User: What chemical problem does this site pose for a nanobody?

Expert: The target, a cold-shock DNA-binding domain protein from the Terrabacteria group, presents a loop-rich surface mixing aromatic rings, polar amides and positive charges. A binder must cover the rings while satisfying the polar groups between them. All structures and binding effects here are computed rather than measured.

User: Here are the sequences, numbered sequentially rather than by an antibody scheme.

Target: MGRQNGTIKWYNFNKGYGFITREDETEIFVSYRSIEGNGYADLREGQKVSFDVETGQKGLEAVRVRVLD

Starting nanobody: QVQLQESGGGLVQAGGSLRLSCAASGTISNASWMGWYRQAPGKERELVAGILRDGDTNYADSVKGRFTISRDNAKNTVYLQMNSLKPEDTAVYYCAVIFQESDTGFRISTYWGQGTQVTVSS

A model of the two together, with the target as the first chain:
């Protein structure tokens, strides 16, 4: 429950994390480990994504992130 | 210009091993991320394994415990050691390399290898 859509705000491929801007304009952390499928190598700022939200040790994070067309 | 040199594919019997290599040349920068994808006929390309510059790794569930990704930053080269191979591992394997020259996300370049066939016979 709780699939959301958003867009990649920015992503740092050197450190393997970034942030997604959600539909309510809040931001949520995403780790490279949480990006599924074949979209990771083509990620860029503004890429549309869908994701679930979970509470991690450092707060809310996006998980099971998939690139949308 | 960055050039990728893939090697190590081929035909192997089930239970066997292969080691794939992909060297990035034509740049002085170390890759931010290097990884391997594979695509079997009729299937979507899938991530097999990835590795960050600092050595942090990620694996597809289907290969955990059998495949090991590693990298040599001095040579800008990524390796995939494939053990206990199964017919289901048969695919074209693609090297992918990402360069990001700034922490602000500017100048992201992604390069793909031409692919190397891995065939695992029963």
């Amino acid at each position: 429950m709780g699939r959301q859509n958003g867009t990649i705000k920015w992503y740092n491929f050197n450190k393997g994390y970034g942030f997604i801007t959600r539909e309510d304009e809040t931001e949520i952390f995403v780790s490279y480990r949480s990006i599924e499928g074949n979209g990771y190598a083509d990620l860029r700022e503004g890429q549309k994504v869908s994701f679930d939200v979970e509470t991690g040790q450092k707060g809310l994070e996006a998980v099971r992130v998939r690139v949308l067309d | 210009q960055v050039q990728l040199q893939e090697s190590g594919g081929g035909l192997v019997q089930a239970g066997g091993s292969l080691r794939l290599s992909c060297a990035a040349s034509g740049t002085i920068s170390n890759a931010s991320w290097m990884g391997w994808y594979r695509q079997a006929p009729g299937k979507e390309r899938e991530l097999v394994a990835g590795i960050l510059r600092d050595g942090d790794t990620n694996y597809a569930d289907s290969v955990k415990g059998r495949f090991t990704i590693s990298r040599d930053n001095a040579k800008n080269t990524v390796y995939l050691q494939m053990n206990s191979l199964k017919p289901e591992d048969t695919a074209v394997y693609y090297c992918a390399v990402i360069f990001q020259e700034s922490d602000t996300g500017f100048r992201i370049s992604t390069y793909w290898g031409q692919g190397t066939q891995v065939t695992v016979s029963s």

What does L52F/D56G do to the nanobody?

Expert: It ranks lower than the start, with no reliable pose. In CDR2, L52 lies against target K15, G16 and Y32, while D56 forms a salt bridge with target R33. Phenylalanine may crowd that space and glycine removes the charge, so either could be responsible.

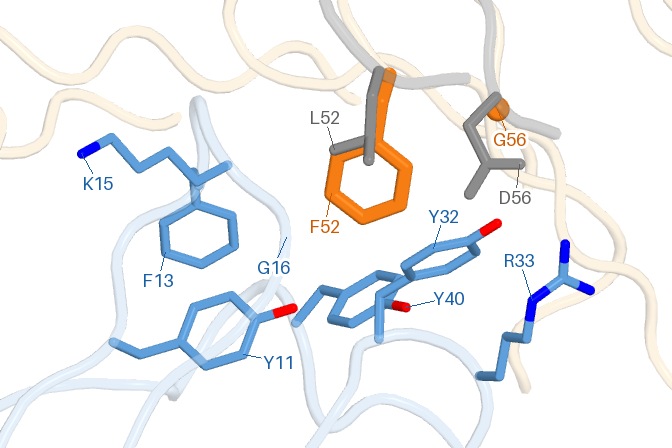
L52F/D56G near target G16, Y32 and R33, with old side chains gray, new ones orange and target residues blue. The close-ups each come from a single predicted structure, whose polar contacts are dashed; the discussion ignores those that don't recur across predictions.

User: And D103E/S109Y, in CDR3?

Expert: Predicted binding is essentially unchanged. D103 only grazes target N12 and N14, and E103 makes no lasting contact. Neither does position 109, as serine or tyrosine. The start remains the current lead.

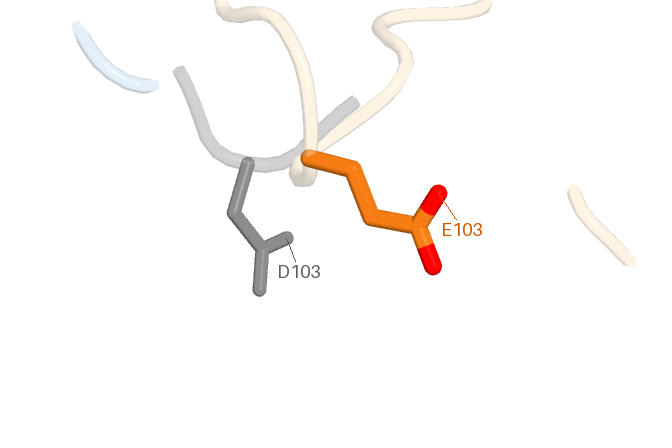
D103E, with the old binder overlaid on the new pose and no target residue nearby.

User: How does S32T/Q100I fare?

Expert: It ranks lower, and its placement is uncertain. In CDR1, S32 touches target F13 and hydrogen-bonds to N14. In CDR3, Q100 bonds to the target backbone at Y11 and F13. Threonine adds a branch and isoleucine lacks the amide, both plausible costs.

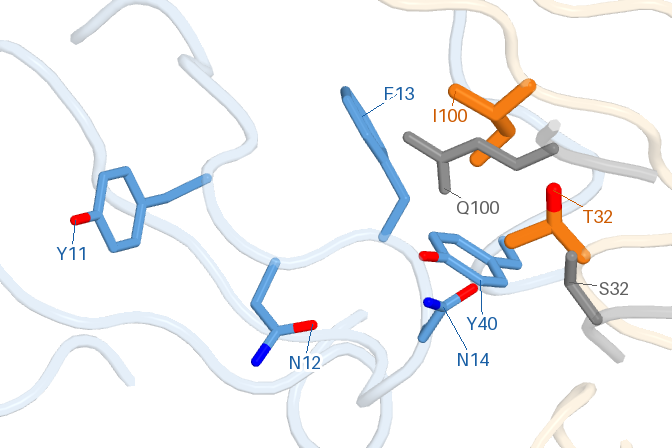
S32T/Q100I beside target Y11, F13 and N14.

User: What about W33H/R53E?

Expert: The pair is predicted to diminish binding, leaving no dependable pose. Binder W33, in CDR1, covers target Y32 and Y40, and histidine offers less surface. R53, in CDR2, hydrogen-bonds to target N14, and glutamate reverses its charge. Their effects cannot be separated.

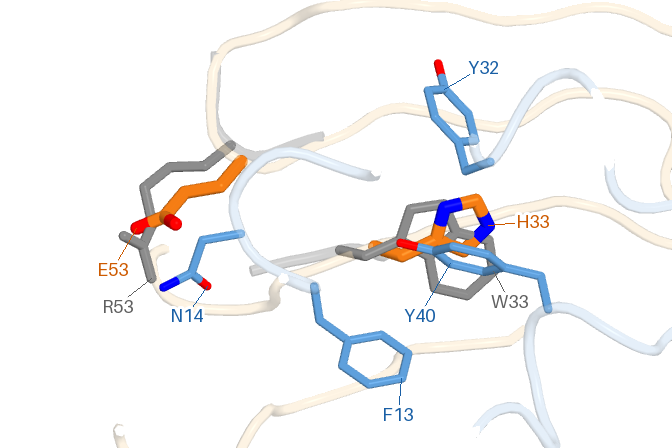
W33H/R53E with target N14, Y32 and Y40.

User: And S32R/D103S?

Expert: This is expected to be a weaker binder, with no clear placement. Arginine may be too large for serine's spot against target F13 and N14, though the loss of D103's charge could contribute.

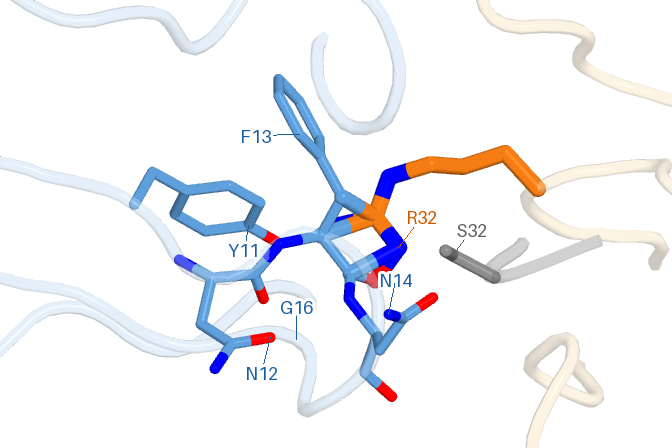
S32R near target N12, F13 and N14.

User: What does S32N do alone?

Expert: Predicted binding is reduced, and the pose is unresolved. Asparagine can hydrogen-bond too, so the serine's contact with target N14 probably depends on size and geometry as well as polarity.

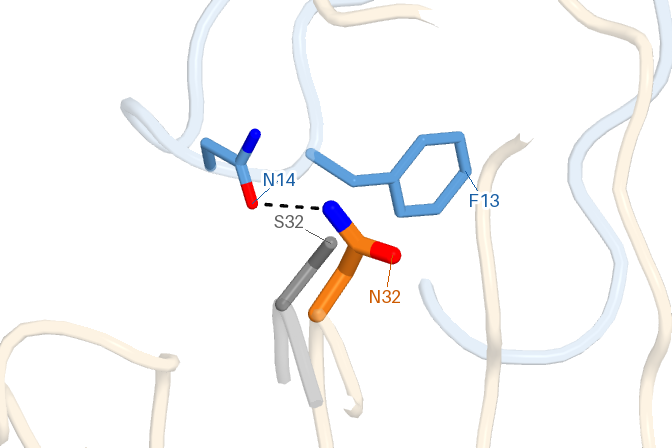
S32N beside target F13 and N14.

User: What comes of F106I/S109Y?

Expert: It ranks far higher and becomes the current lead. Neither CDR3 position touches the target steadily, before or after. Elsewhere, binder W33 and G50 gain hydrogen bonds to target Y32, and N58 gains one to the target's I35 backbone, while bonds from T57 to target R33 and Q100 to target Y11 disappear. CDR3 may be settling differently. S109Y was part of a neutral pair earlier, but F106I is never tested alone, so the credit stays shared.

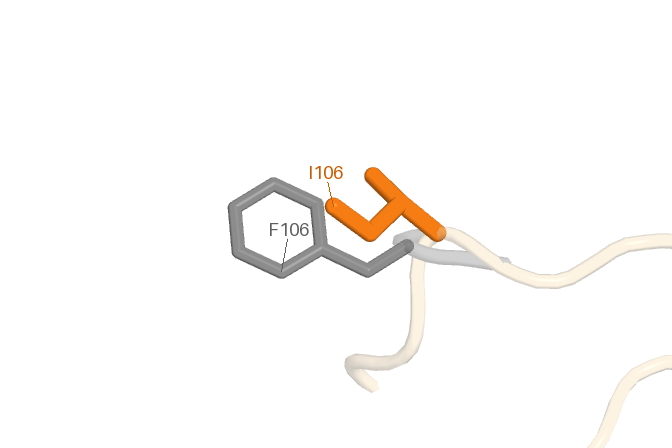
F106I, with no target residue close enough to draw.

User: On that lead, what does Q100T/I108M do?

Expert: Predicted binding is greatly reduced, without a trustworthy pose. Q100 bonds to the target's F13 backbone, which threonine may be too short to reach. I108, also in CDR3, rests against target F13 and R44, and flexible methionine may fit less snugly.

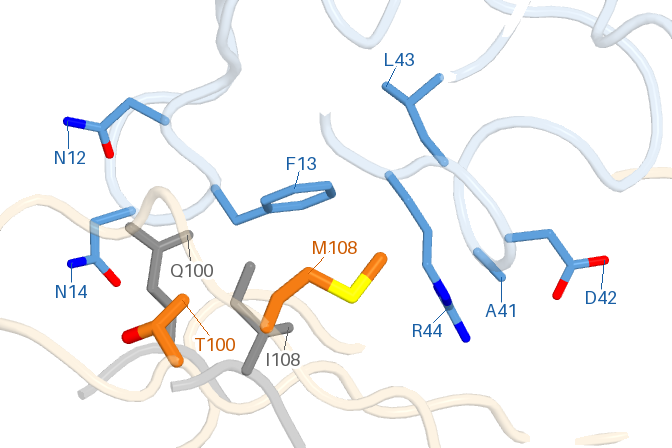
Q100T/I108M near target F13, N14 and R44.

User: And D56E?

Expert: It is predicted to boost binding and joins the current lead. Aspartate forms a salt bridge with target R33, whereas the longer glutamate lies against target Y32 in this model. The extra methylene may help cover that ring while keeping a negative charge nearby.

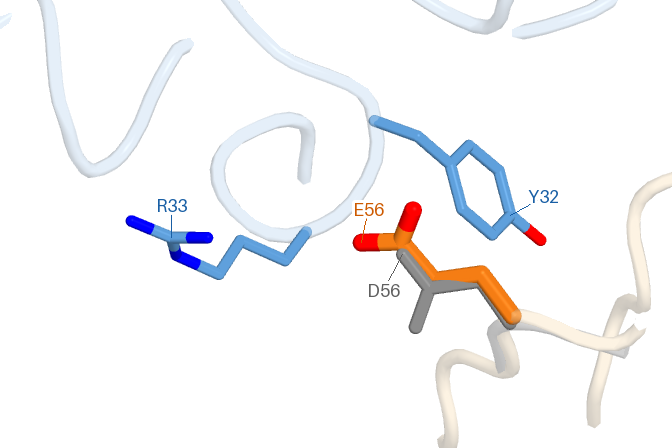
D56E with target Y32 and R33.

User: How does W33F compare?

Expert: It ranks far lower. Phenylalanine still contacts target Y32 and Y40, but the hydrogen bond to Y32 is gone. Tryptophan's ring NH, and perhaps its broader face, seem to supply something that aromaticity alone cannot.

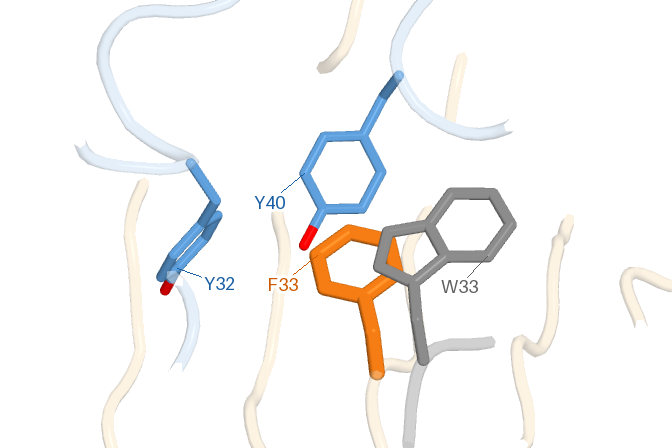
W33F against target Y32 and Y40.

User: What about S32V?

Expert: It is predicted to be strongly deleterious, and no convincing pose emerges. Valine has no hydroxyl for target N14, and its branch may crowd target F13.

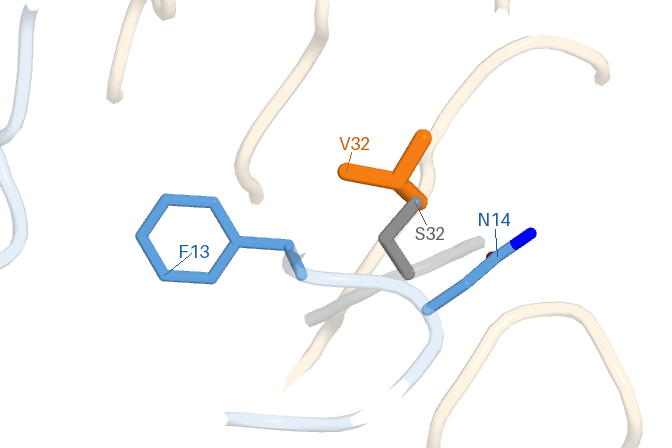
S32V next to target F13 and N14.

User: And S32D?

Expert: This is expected to be a much weaker binder, again without a settled pose. Aspartate could accept a hydrogen bond from target N14, but brings charge and bulk beside F13. Every replacement tried is larger than serine, which suggests a tight space.

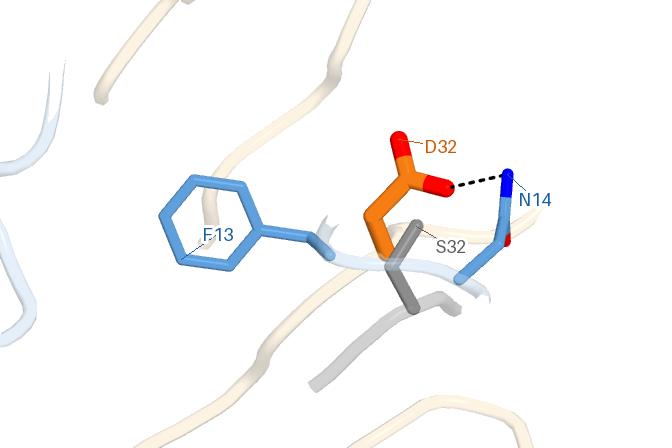
S32D beside target F13 and N14.

User: What happens with G50I/I108K?

Expert: Predicted binding is sharply reduced. In CDR2, G50's backbone bond to target Y32 gives way to isoleucine packing against target Y32 and Y40, while binder W33 loses its hold on Y32. K108 keeps target F13 and bonds to the A41 backbone, but leaves the like-charged R44. Other polar bonds appear, including E56 to target R33, yet displacing W33 or adding positive charge may outweigh them.

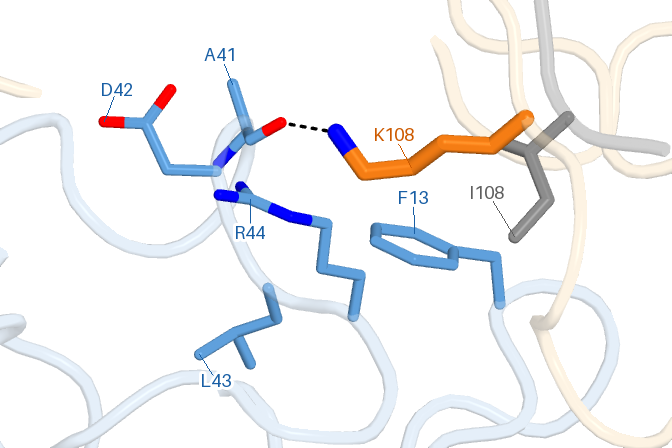
I108K near target F13, A41 and R44.

User: What does N58D do?

Expert: It ranks far lower. N58, in CDR2, touches target Y32 and hydrogen-bonds to the I35 backbone. Aspartate, which lacks the amide's donor group, loses both and contacts target R33 instead. Binder W33's bond and E56's packing with target Y32 also go, suggesting a shifted interface that a new salt bridge, binder E44 to target R66, cannot rescue.

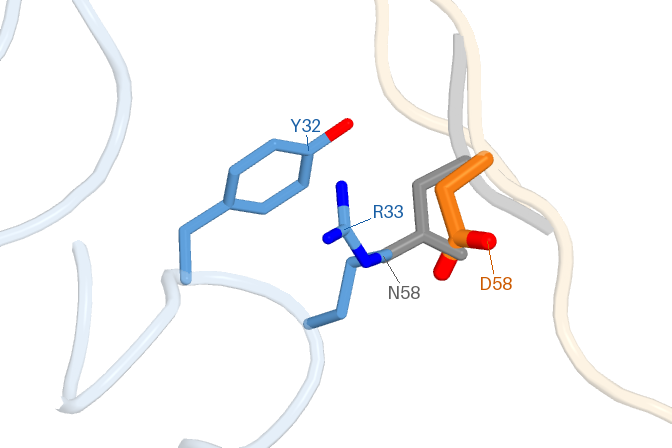
N58D near target Y32 and R33, with the old binder overlaid on the new pose.

User: And L52G?

Expert: It is predicted to diminish binding greatly, and the pose becomes unreliable. Leucine fills the space against target G16 and Y32. Glycine probably leaves a gap and may loosen CDR2.

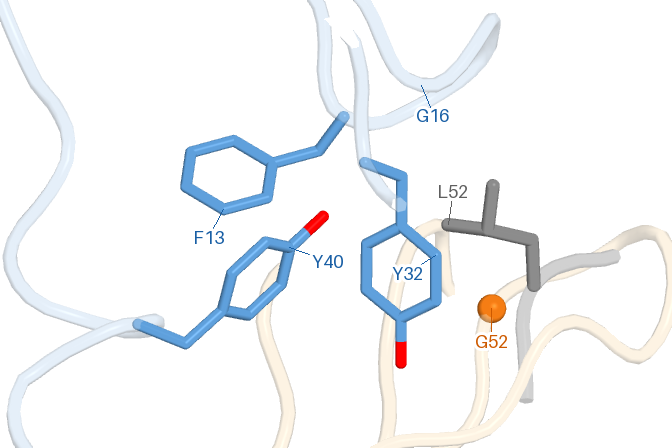
L52G with target G16 and Y32.

User: How about L52V/I98A?

Expert: The pair ranks far lower, with no well-defined complex. Valine shortens the reach toward target G16 and Y32, while alanine removes most of the CDR3 side chain that meets target F13, Y40 and A41. Either loss of nonpolar packing could matter.

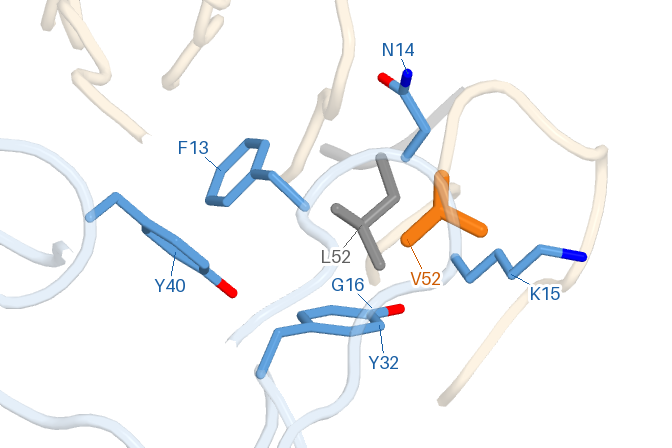
L52V near target G16 and Y32.

User: What is predicted for W33I?

Expert: A much weaker binder is expected, with uncertain placement. Isoleucine is hydrophobic, but has neither a flat ring for target Y32 and Y40 nor a donor for the bond to Y32.

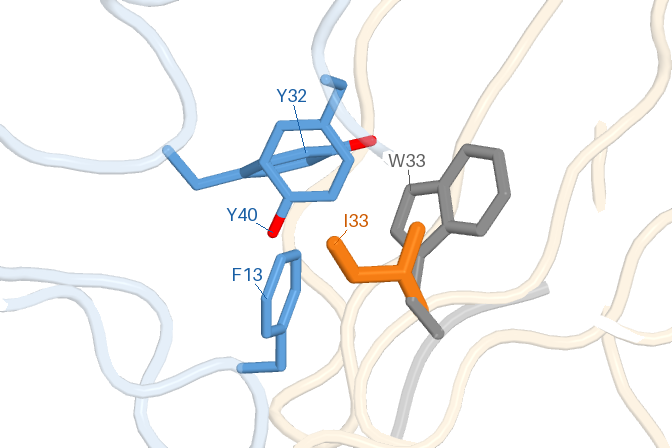
W33I near target Y32 and Y40, with the variant overlaid on the earlier pose.

User: And G50A/D103E?

Expert: Together they are predicted to be highly deleterious, and no firm pose results. Even a methyl at position 50 may disturb the close backbone approach to target Y32. In the current lead, D103 hydrogen-bonds to target N12 and N14 and pairs with K15, so lengthening it could also interfere.

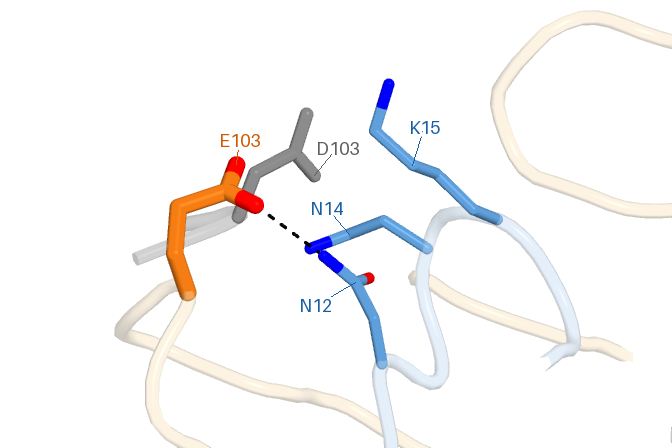
D103E with target N12, N14 and K15.

User: What about I98V/D103E?

Expert: Predicted binding is improved, making this the current lead. V98 keeps target F13 and A41 but lets go of Y40. E103 keeps the salt bridge to target K15 but loses the bonds to N12 and N14. Binder W33 now also touches target A41, and Q100 touches N12, so slightly less bulk may let neighbors settle closer. Neither substitution is isolated, but tolerance of E103 here points to G50A as the likelier problem in the previous step.

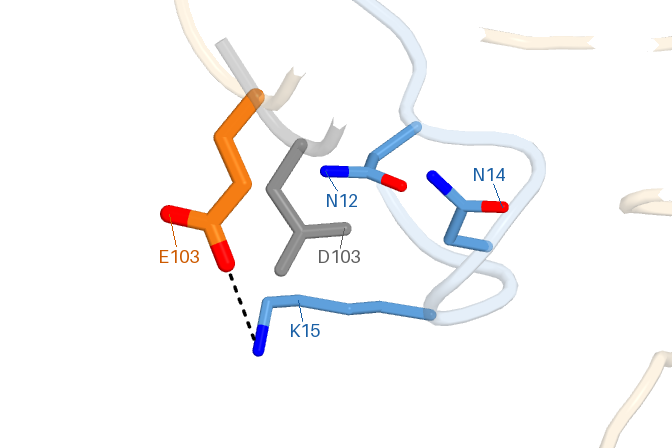
D103E beside target N12, N14 and K15.

User: Which design comes out best overall?

Expert: The one carrying D56E/I98V/D103E/F106I/S109Y. It ranks far higher than the start, and its interface is confidently predicted, with E56 now both touching target Y32 and pairing with R33.

Final nanobody: QVQLQESGGGLVQAGGSLRLSCAASGTISNASWMGWYRQAPGKERELVAGILRDGETNYADSVKGRFTISRDNAKNTVYLQMNSLKPEDTAVYYCAVVFQESETGIRIYTYWGQGTQVTVSS

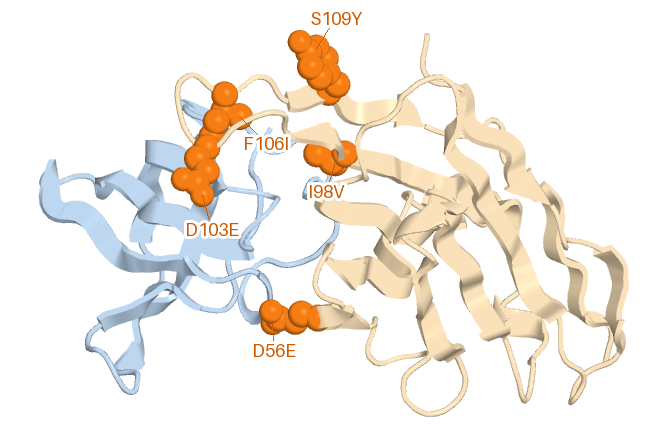
The final complex, target pale blue and binder pale orange, with side chains that differ from the start as orange spheres.

User: So what does this target want from a binder?

Expert: The predictions favor close packing around target Y32 and F13, supported by well-placed hydrogen bonds.

Around target Y32, they favor binder W33 for its broad ring and NH, L52 for nonpolar bulk, N58 for its neutral amide, and E56 for reach and negative charge. Glycine at binder position 50 probably leaves necessary room.

Around target F13 and N14, they favor the small hydroxyl side chain of binder S32. Evidence from paired substitutions also supports keeping Q100's long amide, medium-sized branched side chains at 98 and 108, and an acid at 103 facing target K15. Binder framework residues Y37 and W112 cover target A41, but are untested. I106 with Y109 is favored despite making no steady contact, so the shape of CDR3 may matter too.

The predictions argue against enlarging binder position 32 or 50, replacing W33, shrinking L52 or putting an acid at 58. They also caution against assuming that a new salt bridge helps when it comes at the expense of the fit around target Y32.